# Designing a minibinder against a Halothiobacillus dehydrogenase

A phenylalanine, the only aromatic residue of the site, sits on a target helix among methionines, a leucine and an isoleucine, with prolines and lysines nearby. The target is an FAD/FMN-containing dehydrogenase from Halothiobacillus sp., possibly just one domain of it, and the binder has 63 residues. All structures and outcomes here are model predictions, and experiments might show something different.

Target sequence: MLRLLLASLFAFTLALSGPAAGVTIGDTLPELEFPTQHDEMRPFPGQAHWILFTGEKKTAELAQMALQDLTSEQMEALNLVYLMDISPMPSLITRMFMLPKMRELDYTVLLARESGLTDFMPREAGQITVIRLEEGRVASINFLSEATQLRELLGLPDHP

Starting binder: MNLSPEDRERRRLFGAARRELRRHAERYRAAGLDRDPDNSRWFPADLLEEYREGYAEFRRRVA

In silico complex, binder last:
Amino acid sequence: MLRLLLASLFAFTLALSGPAAGVTIGDTLPELEFPTQHDEMRPFPGQAHWILFTGEKKTAELAQMALQDLTSEQMEALNLVYLMDISPMPSLITRMFMLPKMRELDYTVLLARESGLTDFMPREAGQITVIRLEEGRVASINFLSEATQLRELLGLPDHP
Amino acid sequence: MNLSPEDRERRRLFGAARRELRRHAERYRAAGLDRDPDNSRWFPADLLEEYREGYAEFRRRVA
């Protein structure tokens, strides 16, 4: 009697410690909602085939370089969803200075403004995370450190 | 006073933003991140520049 309870507590303890940070191949992504830079709530991952993730200034700059000629229509055609974690940014600075500039982009960015919301996302320091989804499951995870690598992966033409 | 209630609130927000930015820069320095600009999420010098430009524009508009 008592020994079966101890075994159950051990298994329960392992389950409560949770998985390692980030999803892996074959996992589904959590179904969430994020505001855009225009304060419009959007589903995540929605119907995405590609998830682009940036969590630092360096990776956000690489993504901007890679996507500078992308339109919202092209983004929809690729089934590309871009999630940016800006939770380390001071909230008043974000509202007053960052969001107005992001509203001038020709493409849509989903914003995680609170800490912990993107803990499911695998990441490497200084690299963009790119996830390919097939039938709603993670088919590949790539970490990219150059804008040209991102364009090649997405099948975008070279540009100057 | 010459400022509308909206502009008085905007002026107050700039003051609060300046204090937020100073605290952010202090945390950055304490963590040693101010020496490696490539290793920072949000480099404080860039944020200060954004603040200065926004404040100057506000001052011109309400002067």
């Amino acid at each position: 009697m008592l020994r079966l309870l101890l075994a159950s507590l051990f298994a329960f303890t392992l389950a409560l410690s949770g998985p390692a940070a980030g999803v892996t191949i074959g996992d589904t992504l959590p179904e969430l909602e994020f505001p855009t830079q225009h304060d419009e709530m959007r589903p995540f991952p929605g119907q995405a085939h590609w998830i682009l993730f940036t969590g630092e200034k360096k990776t956000a700059e690489l993504a901007q370089m890679a996507l500078q000629d992308l339109t919202s229509e092209q983004m929809e055609a690729l089934n590309l969803v871009y999630l940016m974690d800006i939770s380390p940014m001071p909230s008043l600075i974000t509202r007053m200075f960052m969001l107005p500039k992001m509203r001038e982009l020709d493409y849509t960015v989903l914003l995680a403004r609170e800490s912990g919301l993107t803990d499911f996302m695998p990441r490497e320091a200084g690299q963009i995370t790119v996830i390919r989804l097939e039938e709603g499951r993670v088919a590949s995870i790539n970490f990219l450190s150059e804008a040209t690598q991102l364009r090649e992966l997405l099948g975008l033409p070279d540009h100057p | 006073m010459n400022l509308s209630p909206e502009d008085r609130e905007r002026r107050r927000l700039f003051g609060a933003a300046r204090r937020e930015l100073r605290r952010h820069a202090e945390r950055y320095r304490a963590a040693g991140l101010d020496r490696d600009p490539d290793n920072s999420r949000w480099f404080p010098a860039d944020l200060l520049e954004e603040y200065r430009e926004g404040y100057a524009e506000f001052r011109r508009r309400v002067a």

The binder meets the site with two helices and the loop between them. Each candidate is made from the best design so far, called the template, and compared with it. Substitutions always belong to the binder.

## Leu21Ile

Leu21, in the first helix, only grazes the target's Ile93. What happens when it becomes its isomer, isoleucine?

Prediction: The candidate is much less likely to bind, by the model, and has no reliable pose. So faint a contact does not explain this, though isoleucine branches next to the backbone and may fit the helix poorly.

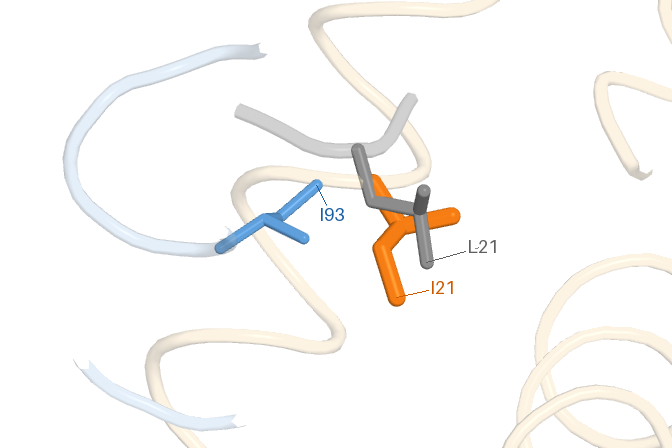
Leu21Ile beside Ile93, with the old side chain gray, the new one orange and target residues blue, as in all close-ups. Here and below, any dashes link polar atoms that lie close in one sampled model; the discussion ignores those that don't recur across predictions.

## Arg10Phe

Arg10, earlier in that helix, brushes the target's Met96. How does an aromatic ring fare in its place?

Prediction: The model rates binding as less likely and cannot place the binder confidently. Rings often pack well on methionine, but this peripheral position may be better suited to a polar side chain.

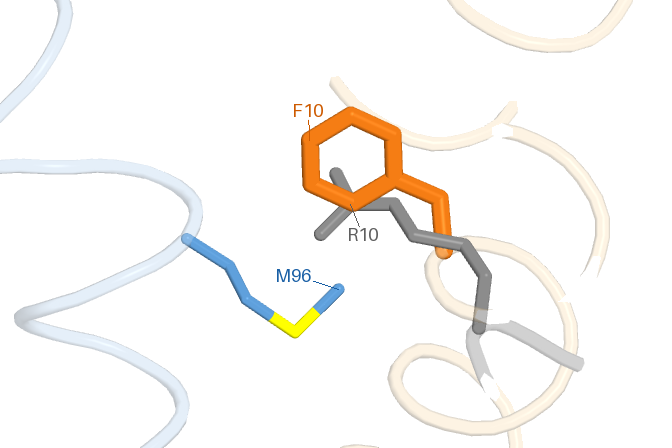
Arg10Phe near the target's Met96.

## Tyr51Lys

Tyr51, in the second helix, rests against the target's Phe97. Can lysine do the same job?

Prediction: Binding becomes far less likely in the model, with no dependable pose. A flexible, charged chain is probably a poor replacement for ring-against-ring packing.

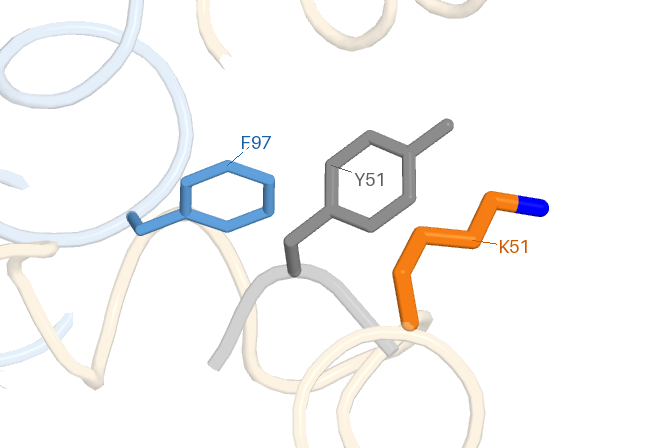
Tyr51Lys with the target's Phe97, the variant laid onto the template's pose.

## Phe14Ile

Phe14, in the first helix, packs against the target's Met96 and Phe97. What does a smaller, branched hydrophobe do here?

Prediction: This candidate is much less likely to bind, the model finds, and its placement is uncertain. Isoleucine is greasy too, but presumably lacks the ring's reach and flat face.

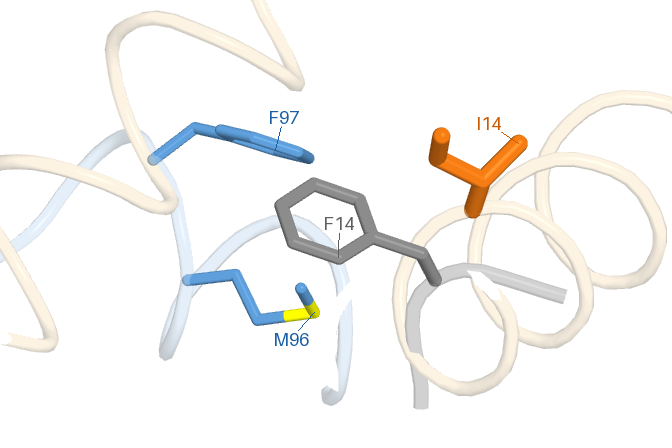
Phe14Ile with the target's Met96 and Phe97, overlaid on the template's pose.

## Leu13Tyr

Next door, Leu13 lies against the target's Met96. How does tyrosine compare?

Prediction: The modelled chance of binding falls sharply, and no convincing complex emerges. A rigid ring may be too bulky where leucine fits. The starting design is still the template.

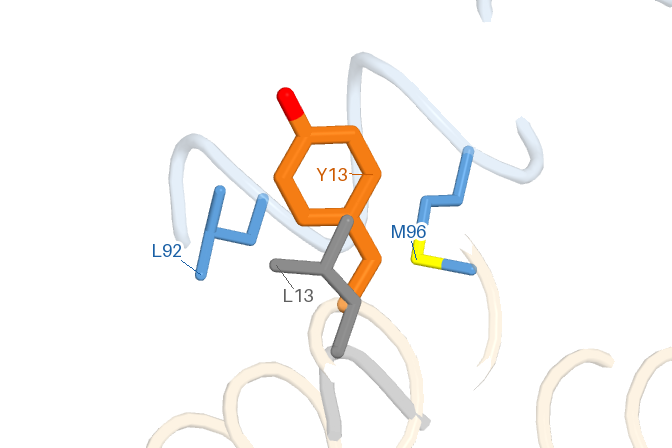
Leu13Tyr beside the target's Leu92 and Met96.

## Glu50Trp

Glu50, in the second helix, packs on the target's Phe97 and Lys101 and forms a salt bridge with that lysine. What comes of trading its charge for tryptophan's large ring system?

Prediction: By the model, the candidate is much more likely to bind, and it becomes the template. Trp50 gives up the salt bridge and packs against the target's Met89, Phe97 and Met98. Elsewhere, the binder's Glu20 gains a hydrogen bond to the backbone of target Ser91, and its Leu47 reaches target Pro90. Covering this nonpolar patch appears to be worth more than the ion pair, since salt bridges exposed to water often contribute little.

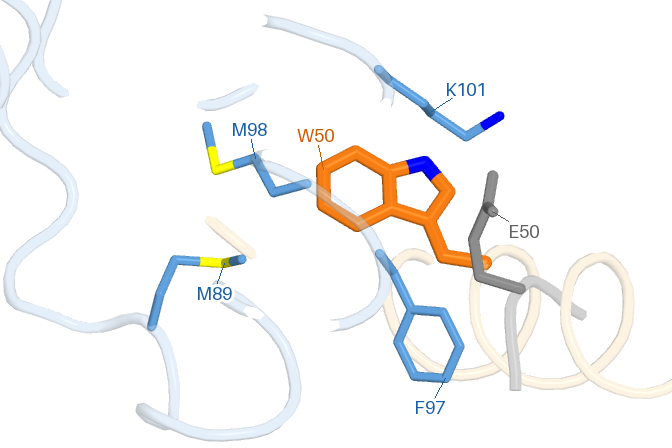
Glu50Trp among the target's Met89, Phe97, Met98 and Lys101.

## Met1Gln, His24Tyr and Phe43Pro

His24, in the first helix, packs on the target's Pro90, while Met1 at the terminus and Phe43 in the connecting loop have no lasting target contact. What follows when they become tyrosine, glutamine and proline, respectively?

Prediction: Binding is more likely, according to the model, and all three substitutions carry forward. Tyr24 stays on Pro90, Pro43 meets the target's Lys57, and Gln1 remains free, while the binder's Trp42 loses touch with target Ile86. Tyrosine may cover Pro90 better, or proline may stiffen the loop, but the credit cannot be assigned to any one change.

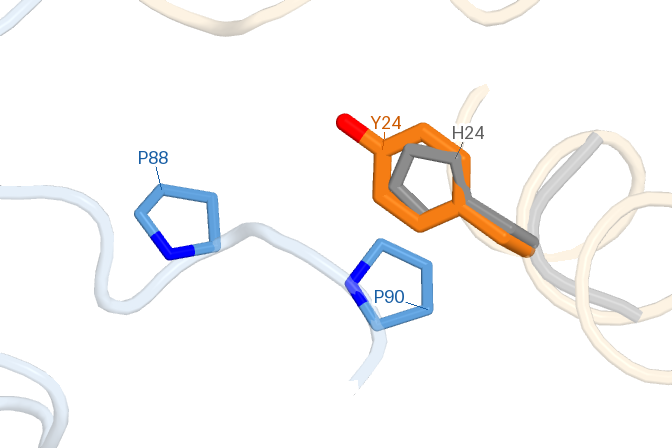
His24Tyr beside the target's Pro88 and Pro90.

## Asn39Asp

Asn39, in the loop, makes no steady contact with the target. Does it matter if its amide becomes an acid?

Prediction: The model considers the candidate far less likely to bind. Asp39 also stays clear of the target, and the binder's Trp42 regains target Ile86, so the contacts leave the drop unexplained. The new charge might disturb the loop's shape.

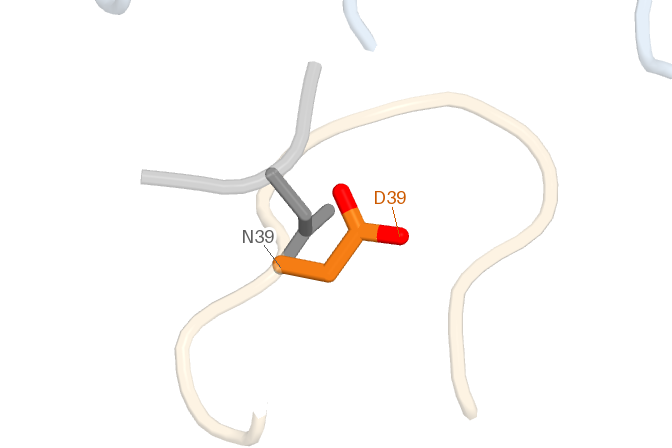
Asn39Asp, with no target residue close enough to be drawn.

## Leu13Phe

Leu13 still packs on the target's Met96. How does phenylalanine, a ring without tyrosine's hydroxyl, behave here?

Prediction: The candidate comes out much less likely to bind in the model. Phe13 keeps the Met96 contact, and the binder's Tyr24, Asn39 and Ser40 gain hydrogen bonds to target Pro88, Lys57 and Lys58, respectively. However, its Ala17, Asp46 and Leu47 stop packing on target Leu92, Lys57 and Met89. The ring seems to shift the binder's seating, which points to bulk as the trouble with both aromatics.

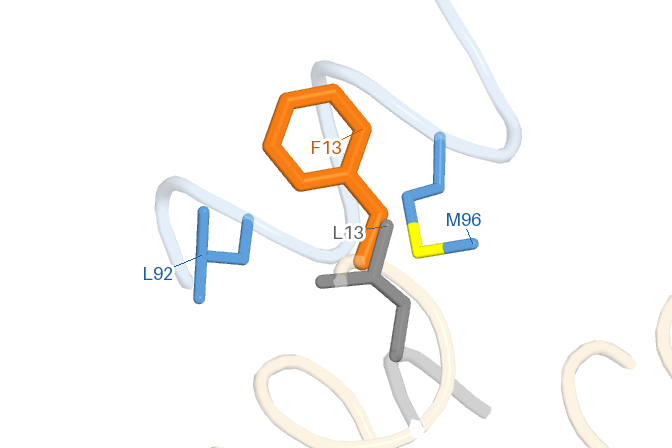
Leu13Phe beside the target's Leu92 and Met96.

## Phe14Leu

Phe14 spans the target's Met96 and Phe97. Can leucine, which suits helices better than isoleucine does, take over?

Prediction: Modelled binding is far less likely, and the pose is unreliable. With leucine faring like isoleucine, the missing ring looks a better explanation than branching near the backbone.

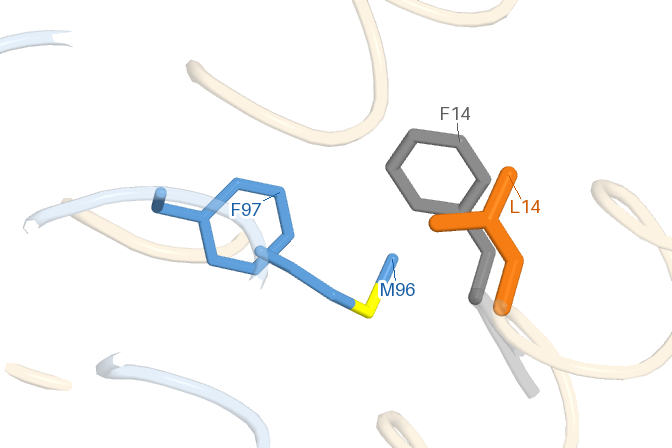
Phe14Leu with the target's Met96 and Phe97, laid onto the template's pose.

## Ala17Ile

Ala17, in the first helix, sets its methyl group against the target's Leu92. What does a larger hydrophobe bring?

Prediction: The model makes binding much less likely and settles on no clear pose. The helix probably lies so close to the target here that extra carbons push the partners apart.

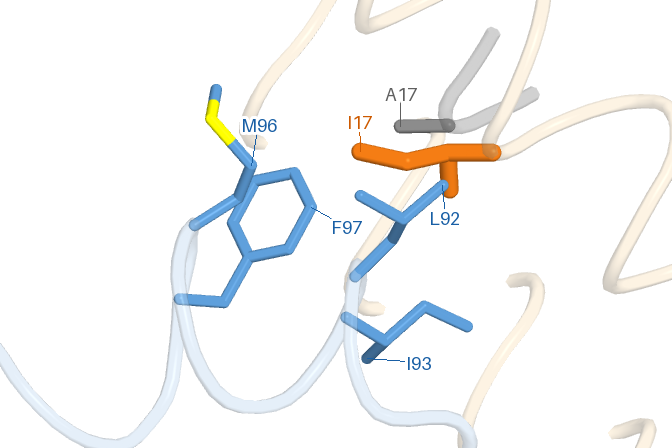
Ala17Ile facing the target's Leu92, Ile93, Met96 and Phe97.

## Arg10Glu

Arg10 has only its glancing contact with the target's Met96. What if its charge is reversed?

Prediction: The candidate is about as likely to bind as the template, by the model, and is not adopted. Glu10 makes no steady target contact. Since either charge is tolerated and phenylalanine is less welcome, polarity may be what matters here.

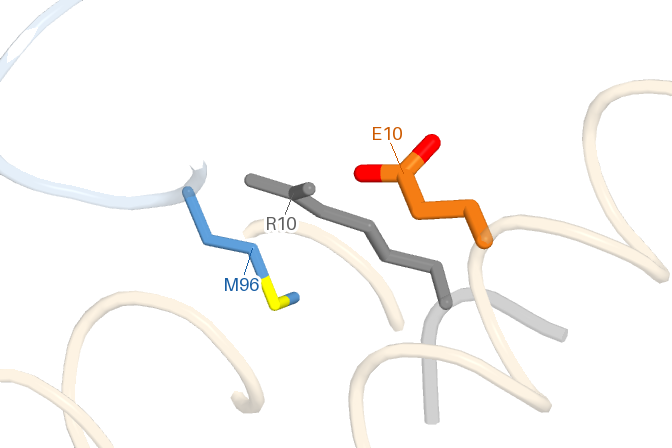
Arg10Glu near the target's Met96.

## Ser40Asp

Ser40, in the loop, packs against the target's Glu56. What happens when aspartate is placed beside that acid?

Prediction: The model judges binding more likely, and this candidate is the new template. Asp40 packs on the target's Glu56 and Lys58, makes a backbone-to-backbone hydrogen bond with Lys57, and hydrogen-bonds to the backbone of Gly126. The binder's Asp46 stops packing on Lys57 but keeps their salt bridge. Anchoring the loop seems to outweigh the repulsion from Glu56, which the nearby lysines may soften.

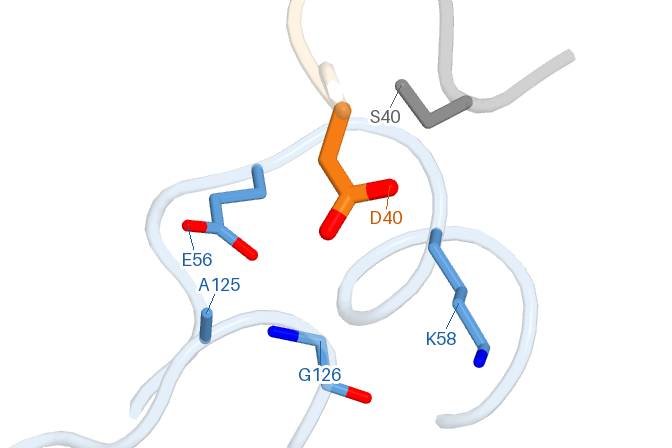
Ser40Asp among the target's Glu56, Lys58, Ala125 and Gly126.

## Phe14Ala, Pro43Val and Asp46Asn

Phe14 packs on the target's Met96 and Phe97, Pro43 leans on its Lys57, and Asp46 forms a salt bridge with that same lysine. How do alanine, valine and asparagine serve in these places?

Prediction: Together they make binding far less likely in the model, leaving no trustworthy pose. Earlier results suggest that losing the Phe14 ring could be enough, but the three effects cannot be separated.

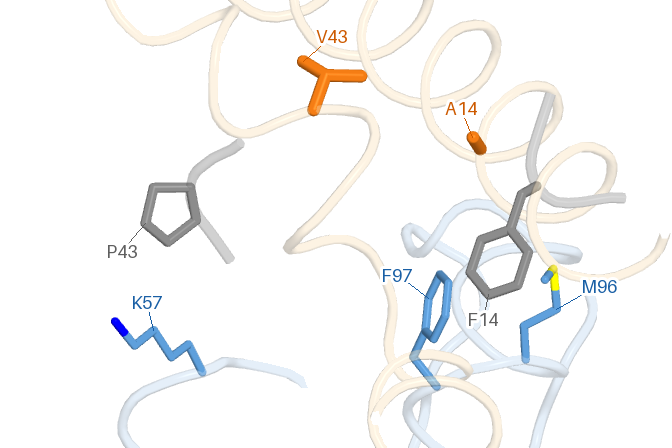
Pro43Val and Phe14Ala with the target's Lys57, Met96 and Phe97, overlaid on the template's pose.

## Glu20Arg

Glu20, in the first helix, packs on the target's Pro90, Ser91 and Leu92 and hydrogen-bonds to the backbone of Ser91, Leu92 and Ile93. Does reversing the charge matter here?

Prediction: The candidate is much less likely to bind and has no well-defined placement, by the model. Glutamate appears to cap the start of a target helix, accepting hydrogen bonds from exposed backbone NH groups. Arginine's side chain is a donor and cannot fill that role.

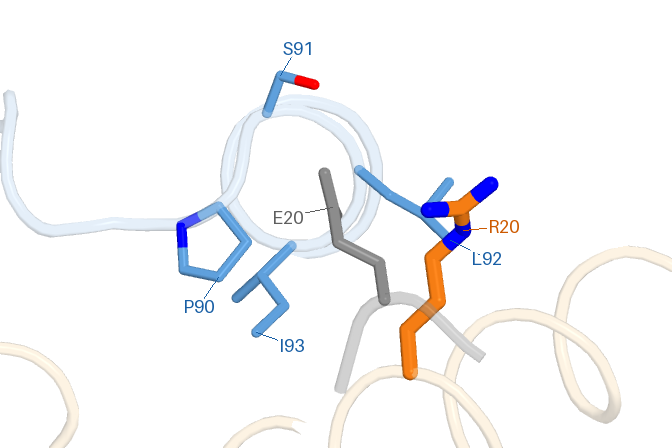
Glu20Arg beside the target's Pro90, Ser91, Leu92 and Ile93.

## Leu47Phe

Leu47, in the second helix, nestles against the target's Met89, Pro90 and Ile93. How does phenylalanine suit this nonpolar spot?

Prediction: Computed odds of binding drop steeply, and the complex becomes uncertain. Leucine may already fill the space, leaving no room for a wider, stiffer group.

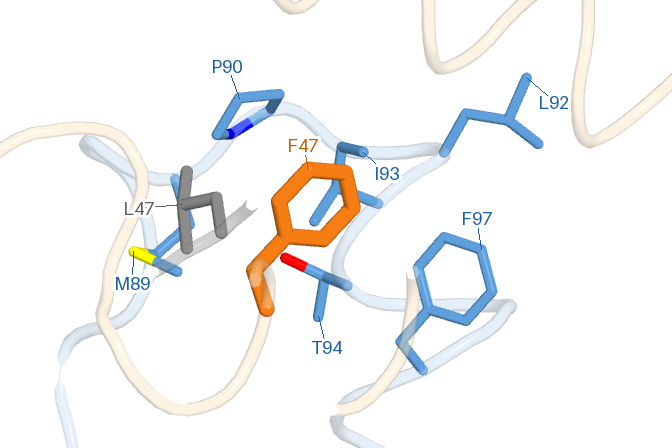
Leu47Phe laid onto the template's pose, with the target's Met89, Pro90, Leu92, Ile93, Thr94 and Phe97.

## Trp50Asn

In the current template, Trp50 covers the target's Met89, Ile93, Phe97 and Met98. What does a small, neutral amide do instead?

Prediction: Binding is much less likely, as the model sees it. Asn50 merely skims the target's Phe97 and Lys101. Tryptophan's advantage over glutamate therefore seems to come from its broad nonpolar surface, rather than simply from removing a charge.

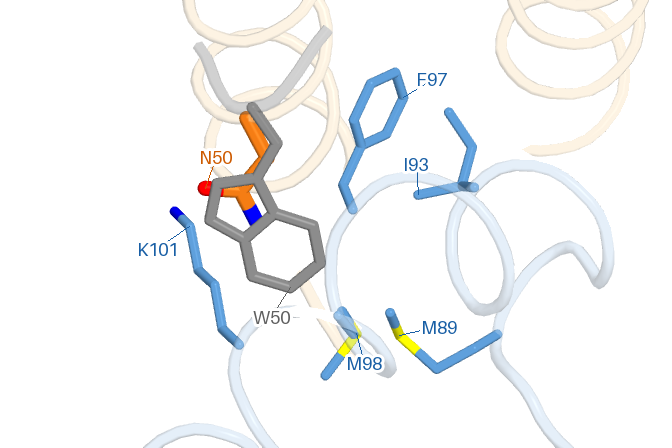
Trp50Asn with the target's Met89, Ile93, Phe97, Met98 and Lys101.

## Ala16Lys, Asp36Ser and Asp40Ser

Ala16, in the first helix, just reaches the target's Leu92. In the loop, Asp36 has no steady partner, while Asp40 touches target Glu56, Lys57, Lys58 and Gly126. What results from lysine at the first position and serine at the other two?

Prediction: The model finds this combination far less likely to bind and offers no firm pose. Restoring Ser40 undoes an earlier gain, but previous templates dock with serine there, so the other substitutions probably contribute.

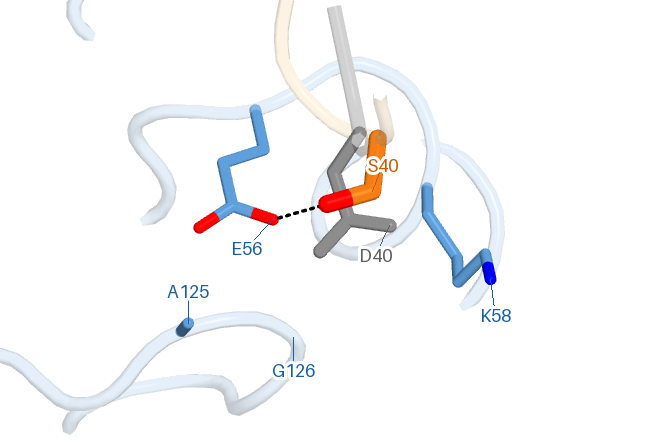
Asp40Ser among the target's Glu56, Lys58, Ala125 and Gly126.

## Phe14Gly

Phe14 holds its ring against the target's Met96 and Phe97. What happens with no side chain at all?

Prediction: The candidate is much less likely to bind, by the model, and cannot be placed with confidence. Like every other replacement here, glycine removes the aromatic packing, and it may also loosen the helix.

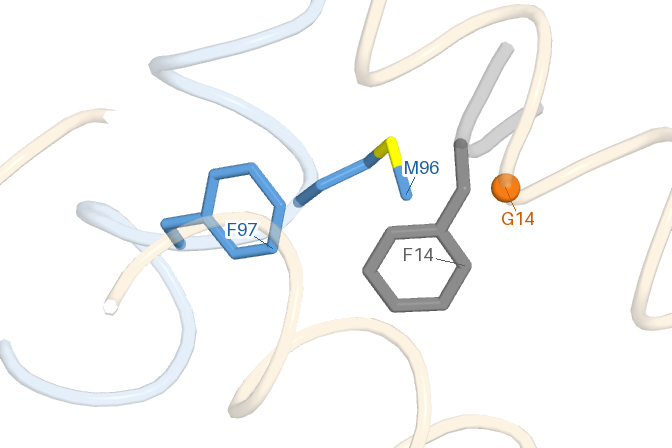
Phe14Gly with the target's Met96 and Phe97, laid onto the template's pose.

## What this target wants from a binder

The best design is the Ser40Asp candidate, which also carries Met1Gln, His24Tyr, Phe43Pro and Glu50Trp. By the model, it is far more likely to bind than the starting design, and its interface is predicted with confidence.

Final binder: QNLSPEDRERRRLFGAARRELRRYAERYRAAGLDRDPDNDRWPPADLLEWYREGYAEFRRRVA

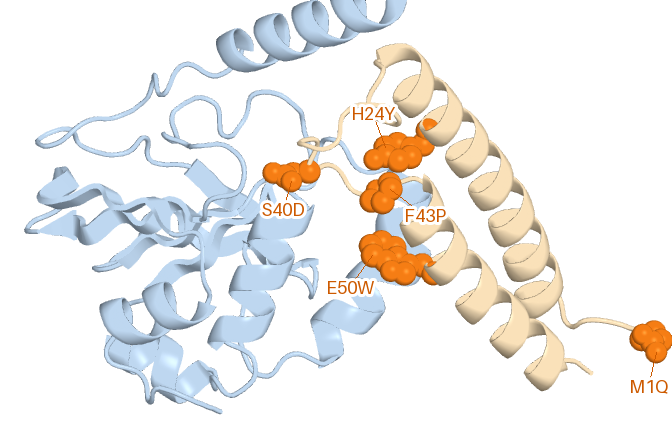
The whole final complex, with the target pale blue, the binder pale orange and side chains that differ from the start as orange spheres.

The predictions favor aromatic rings around the target's Phe97: phenylalanine at binder position 14, tyrosine at 51 and tryptophan at 50, which also covers target Met89, Ile93 and Met98. Beside these rings they favor a snug fit, with the binder's Leu13 on target Met96, Ala17 on Leu92, and Leu47 against Met89, Pro90 and Ile93.

They also favor acids that meet the target's backbone, with Glu20 at the start of the helix around Leu92 and Asp40 near Lys57 and Gly126. The final model includes binder Tyr24 on target Pro90, Trp42 and Pro43 against Lys57, and salt bridges from Asp46 to Lys57 and Glu53 to Lys101, though none of these is tested alone.

The changes the predictions discourage are removing the rings at binder positions 14, 50 and 51, adding bulk at 13, 17 or 47, and reversing the charge at 20. Position 10 accepts either charge more readily than phenylalanine. Even Leu21 and Asn39, with little or no target contact, look best left alone, since conservative substitutions there sharply lower the predicted chance of binding.